The target was metallothionein: MAATIQLNSVITCPNCGFQKEEEMPTNACQYFYECEACKTTLKPLAGDCCVFCSYGTVKCPPIQQGSSCCG

The starting antibody Fv, with each chain numbered sequentially, was: VH: QVQLQQSGAEVKKPGESLKISCKGSGYDFTKSNIGWVRQMPGKGLEWMGIIILKVDLTRYSPSFQGQVTISADKSISTAYMQWSSLKASDTAMYYCARQTYYIDIDDDDDDEEDIFIWGQGTMVTVSS VL: DIQMTQSPSTLSASVGDRVTITCRASQSVNRFLAWYQQKPGKAPKLLIYQASSLASGVPSRFSGSESGTEFTLTISSLQPDDFATYYCQQYILYPYTFGQGTKLEIK

All structures and effects on binding described here were computed, and none was measured experimentally.

## Candidate 1: light Y94N

With light Y94N in CDR-L3, the modelled interface deteriorated sharply. The tyrosine had hydrogen-bonded to the backbone of target G17 and lain against target Q19, which its own backbone also bonded. Asparagine left no reliable binding pose, perhaps because it was too short to cover that strand surface.

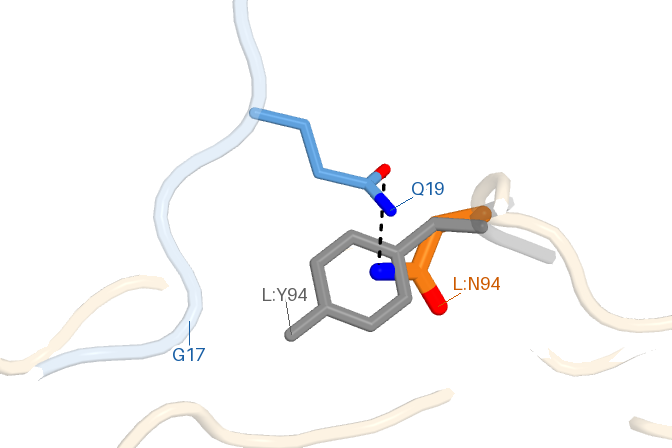
Light Y94N is shown beside target G17 and Q19, with the old side chain gray, the new one orange and target residues blue. These views use one predicted model apiece and draw its polar contacts as dashes; the discussion ignores those that don't recur across predictions.

## Candidate 2: light F32L and Y94S

Pairing light F32L in CDR-L1 with light Y94S scored far below the incumbent, still the starting design. Light F32 had only grazed target S54, whereas Y94 had engaged target G17 and Q19. The complex could no longer be placed with confidence. Losing the tyrosine seemed the likelier cause, although neither mutation was tested alone.

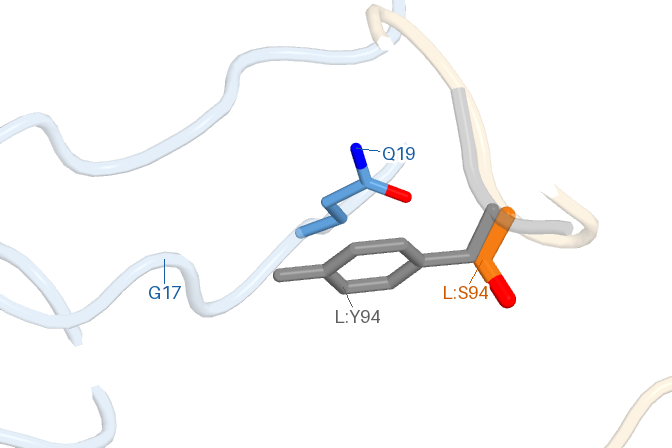
Light Y94S is shown with target G17 and Q19.

## Candidate 3: light L93F

The predicted effect of light L93F, in CDR-L3, was strongly negative. Leucine had made a hydrophobic contact with target V10, and phenylalanine yielded no dependable pose. The rigid ring may have been too bulky for a stretch where both neighbours hydrogen-bonded to the target through their backbones.

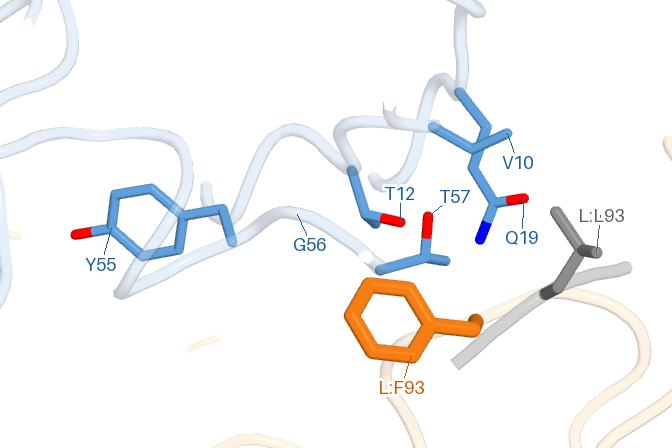
Light L93F is shown among target V10, T12, Q19 and Y55 to T57.

## Candidate 4: light Y94T

Light Y94T was expected to hurt binding severely. No convincing pose emerged to show what became of the contacts with target G17 and Q19. Threonine could hydrogen-bond, as could asparagine and serine, so the missing ingredient was probably the ring's reach and flat surface.

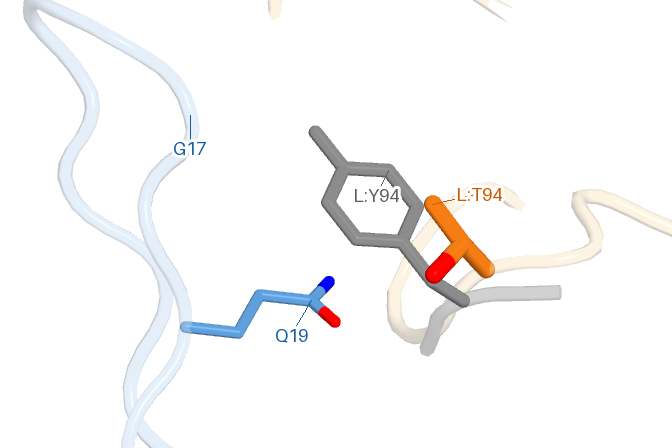
Light Y94T is shown next to target G17 and Q19.

## Candidate 5: heavy D56S and Y102F

Together, heavy D56S in CDR-H2 and Y102F in CDR-H3 improved the modelled interface, and both were carried forward. Heavy position 56 had no persistent target contact before or after. Y102 had rested on target P14, L45 and Y55, while F102 kept only P14; elsewhere, heavy I52 and R59 gained packing against target F18. Shedding a hydroxyl beside a hydrophobic patch might have helped, as might removing a charge from CDR-H2, but the contributions could not be separated.

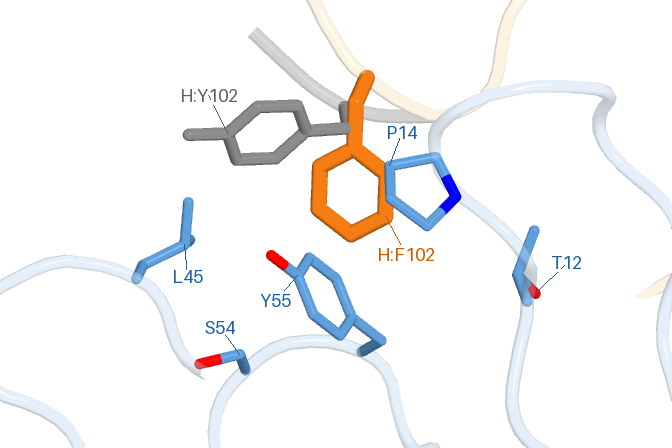
Heavy Y102F is shown with target T12, P14, L45, S54 and Y55.

## Candidate 6: heavy I52L

Heavy I52L, in CDR-H2, scored above the incumbent and replaced it. The side chain's packing shifted from target C16 and F18 to G17 and F18. Heavy V55 gained contact with target C16, heavy I105 reached target P14, and light N30 bonded to the backbone of target G56. Heavy K54 and R59 lost their packing on target C16 and F18, respectively. Since the two side chains are isomers, the benefit probably came from shape.

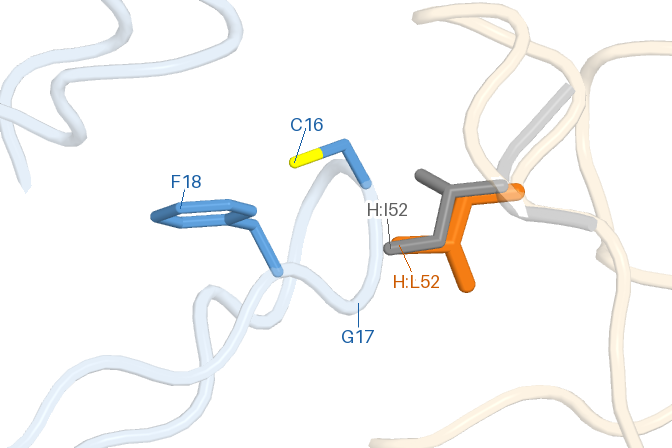
Heavy I52L is shown against target C16, G17 and F18.

## Candidate 7: heavy K54L

The predicted effect of heavy K54L, also in CDR-H2, was neutral, so lysine stayed. It had touched and hydrogen-bonded target N15, whereas leucine leaned on target C16, and heavy I105 lost target P14. The new hydrophobic contact may have roughly offset those losses.

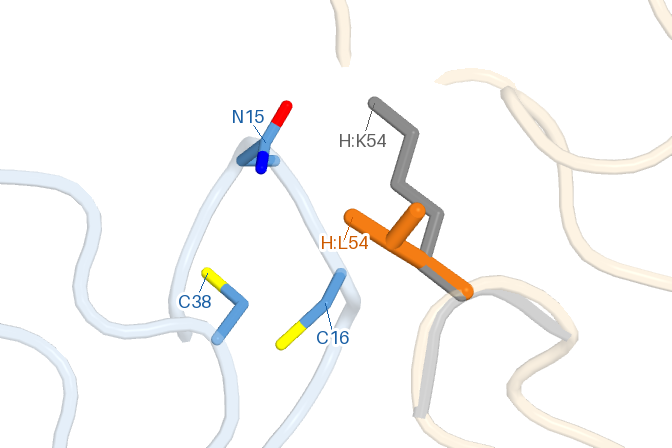
Heavy K54L is shown with target N15, C16 and C38.

## Candidate 8: heavy E113D

Heavy E113D in CDR-H3 scored about level with the incumbent and was not kept. Neither acid made lasting contact with the target, which plausibly explained why shortening it mattered little. Light S28 gained a bond to the backbone of target T57, while heavy I105 slipped off target P14.

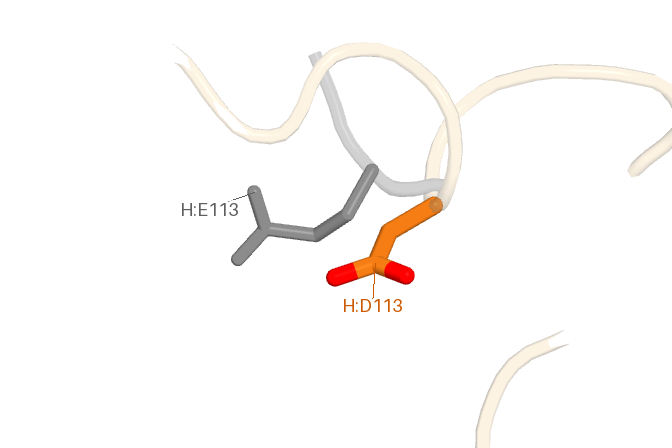
Heavy E113D is shown with no target residue near enough to draw.

## Candidate 9: heavy D104Q

Heavy D104Q, in CDR-H3, left the modelled interface essentially unchanged, and the incumbent stood. Both residues merely brushed target L45, suggesting that the negative charge contributed little here.

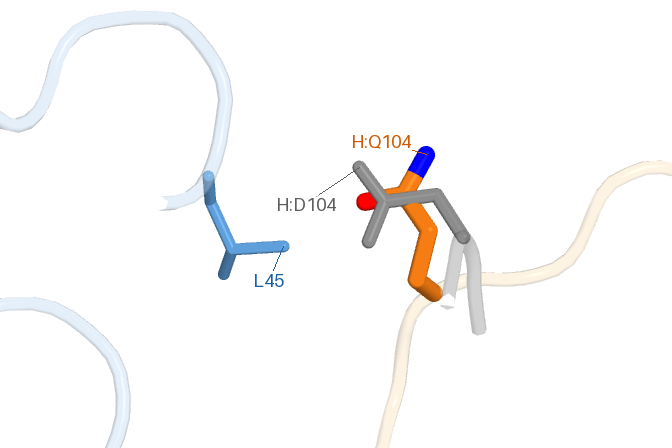
Heavy D104Q is shown near target L45.

## Candidate 10: heavy F102Y and light Y96R

The reversion heavy F102Y, combined with light Y96R in CDR-L3, had a strongly negative predicted effect. The antibody adopted a different pose. Heavy F102 had by then been lying against target P14 and Y55, but the restored tyrosine found no stable partner. Light R96 bonded to the backbone of target P14, where Y96 had made no regular contact. Because heavy Y102 had suited the starting pose, the arginine was the likelier disruptor, though it was never tested alone.

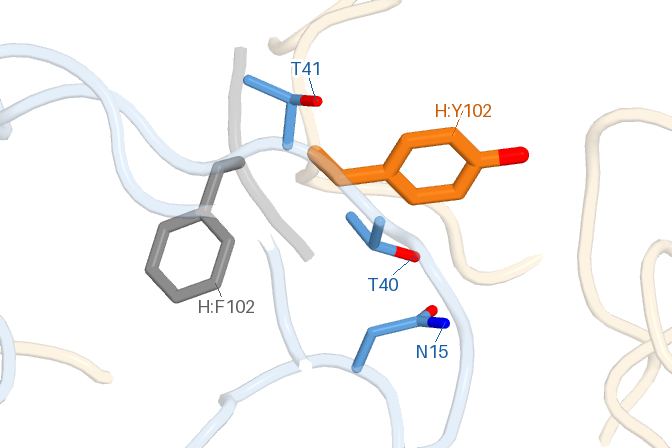
Heavy F102Y is shown with target N15, T40 and T41, the old binder overlaid on the new pose.

## Candidate 11: heavy L52Y

Heavy L52Y was expected to help binding, and this candidate became the incumbent. Where leucine had touched target G17 and F18, tyrosine lay along N15, C16 and G17. Heavy R59 took over from heavy N33 in bonding to the backbone of target C16, and heavy K54 released target N15. Heavy F102 added contact with target T12, and light S28 bonded to the backbone of target T57. A broad ring may have fitted this turn better than a branched aliphatic side chain.

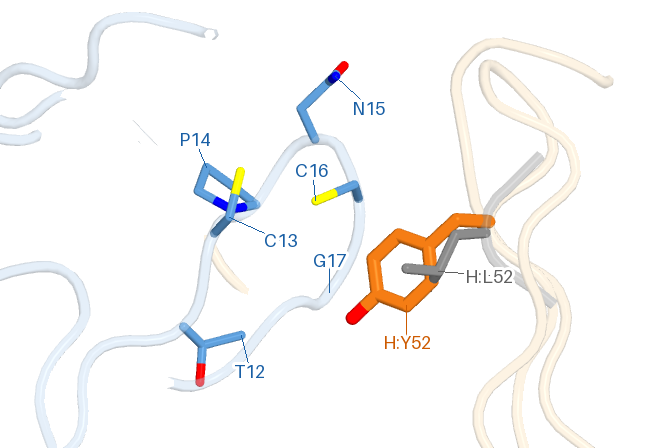
Heavy L52Y is shown with target T12 to G17, the old binder overlaid on the new pose.

## Candidate 12: heavy R59Q

The modelled interface deteriorated with heavy R59Q in CDR-H2, so arginine was retained. The hydrogen bond to the backbone of target C16 disappeared, and heavy Y52 lost contact with target N15. Glutamine was presumably too short to span the gap.

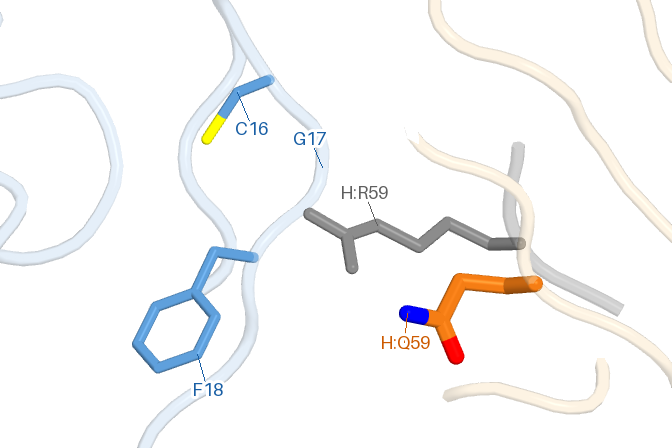
Heavy R59Q is shown with target C16, G17 and F18.

## Candidate 13: light R31Y

Light R31Y in CDR-L1 scored below the incumbent. Arginine had formed a salt bridge with target D48 and a hydrogen bond to the backbone of target C53. Tyrosine managed only a hydrogen bond to D48, apparently a poor substitute for charge pairing combined with a backbone anchor.

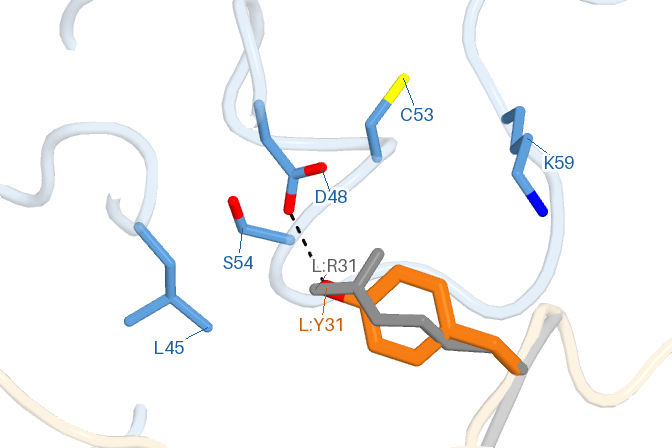
Light R31Y is shown with target L45, D48, C53, S54 and K59.

## Candidate 14: light I92N

Light I92N, in CDR-L3, was expected to hurt binding badly. Isoleucine had nestled against target G56 and T57 while its backbone bonded to target T12 and Q19. Asparagine gave no trustworthy pose. It offered the same backbone groups, so the nonpolar side chain had probably helped hold them in register.

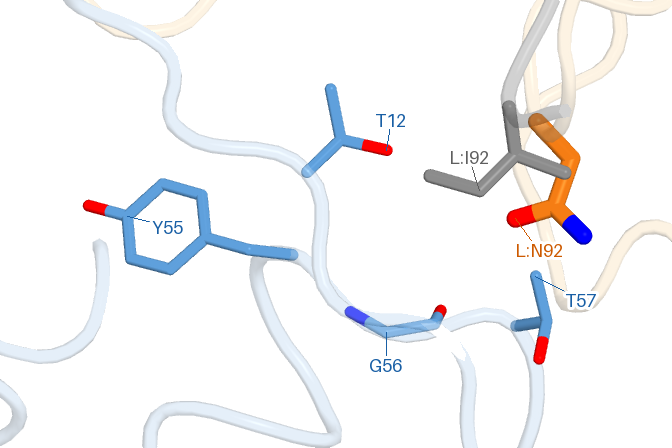
Light I92N is shown with target T12, Y55, G56 and T57.

## Candidate 15: heavy Y52W

Heavy Y52W made no appreciable predicted difference, and tyrosine remained. Tryptophan covered target N15 to G17 and extended to P14, while heavy K54 gained target N15 and heavy L57 gained target G17 and F18. However, heavy R59 lost its bond to target C16, and light Y94 its packing on target G17. Gains and losses seemed to cancel.

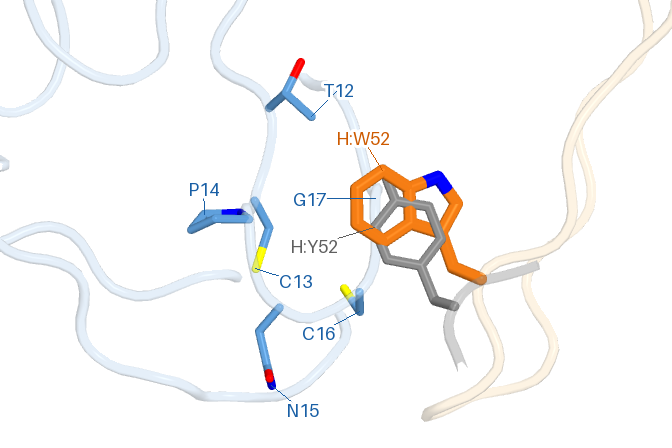
Heavy Y52W is shown along target T12 to G17.

## The final design and what the target favored

Candidate 11 was the best overall, scoring far above the start with heavy I52Y, D56S and Y102F and an unchanged light chain.

Its sequence was: VH: QVQLQQSGAEVKKPGESLKISCKGSGYDFTKSNIGWVRQMPGKGLEWMGIIYLKVSLTRYSPSFQGQVTISADKSISTAYMQWSSLKASDTAMYYCARQTYFIDIDDDDDDEEDIFIWGQGTMVTVSS VL: DIQMTQSPSTLSASVGDRVTITCRASQSVNRFLAWYQQKPGKAPKLLIYQASSLASGVPSRFSGSESGTEFTLTISSLQPDDFATYYCQQYILYPYTFGQGTKLEIK

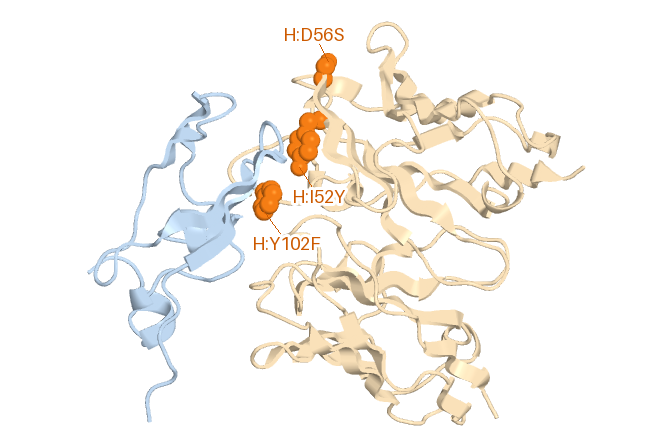
The final complex is shown with the target pale blue, the binder pale orange and side chains that differ from the start as orange spheres.

On the light chain, the predictions favored preserving CDR-L3: nonpolar I92 against target G56 and T57, aliphatic L93 on target V10, and Y94 across target G17 and Q19. In CDR-L1 they preferred positively charged R31 opposite target D48, beside N30, which bonded to the target backbone but was never varied.

On the heavy chain, they favored an aromatic residue at 52 over target N15 to G17, and a long hydrogen-bond donor, R59, reaching target C16. F102 sat against target T12, P14 and Y55, though its benefit was seen only together with D56S. Heavy positions 54, 104 and 113 tolerated the mutations tried.

The models argued against small polar residues at light 92 or 94, a ring at light 93, replacing either contacting arginine and, less certainly, introducing arginine at light 96.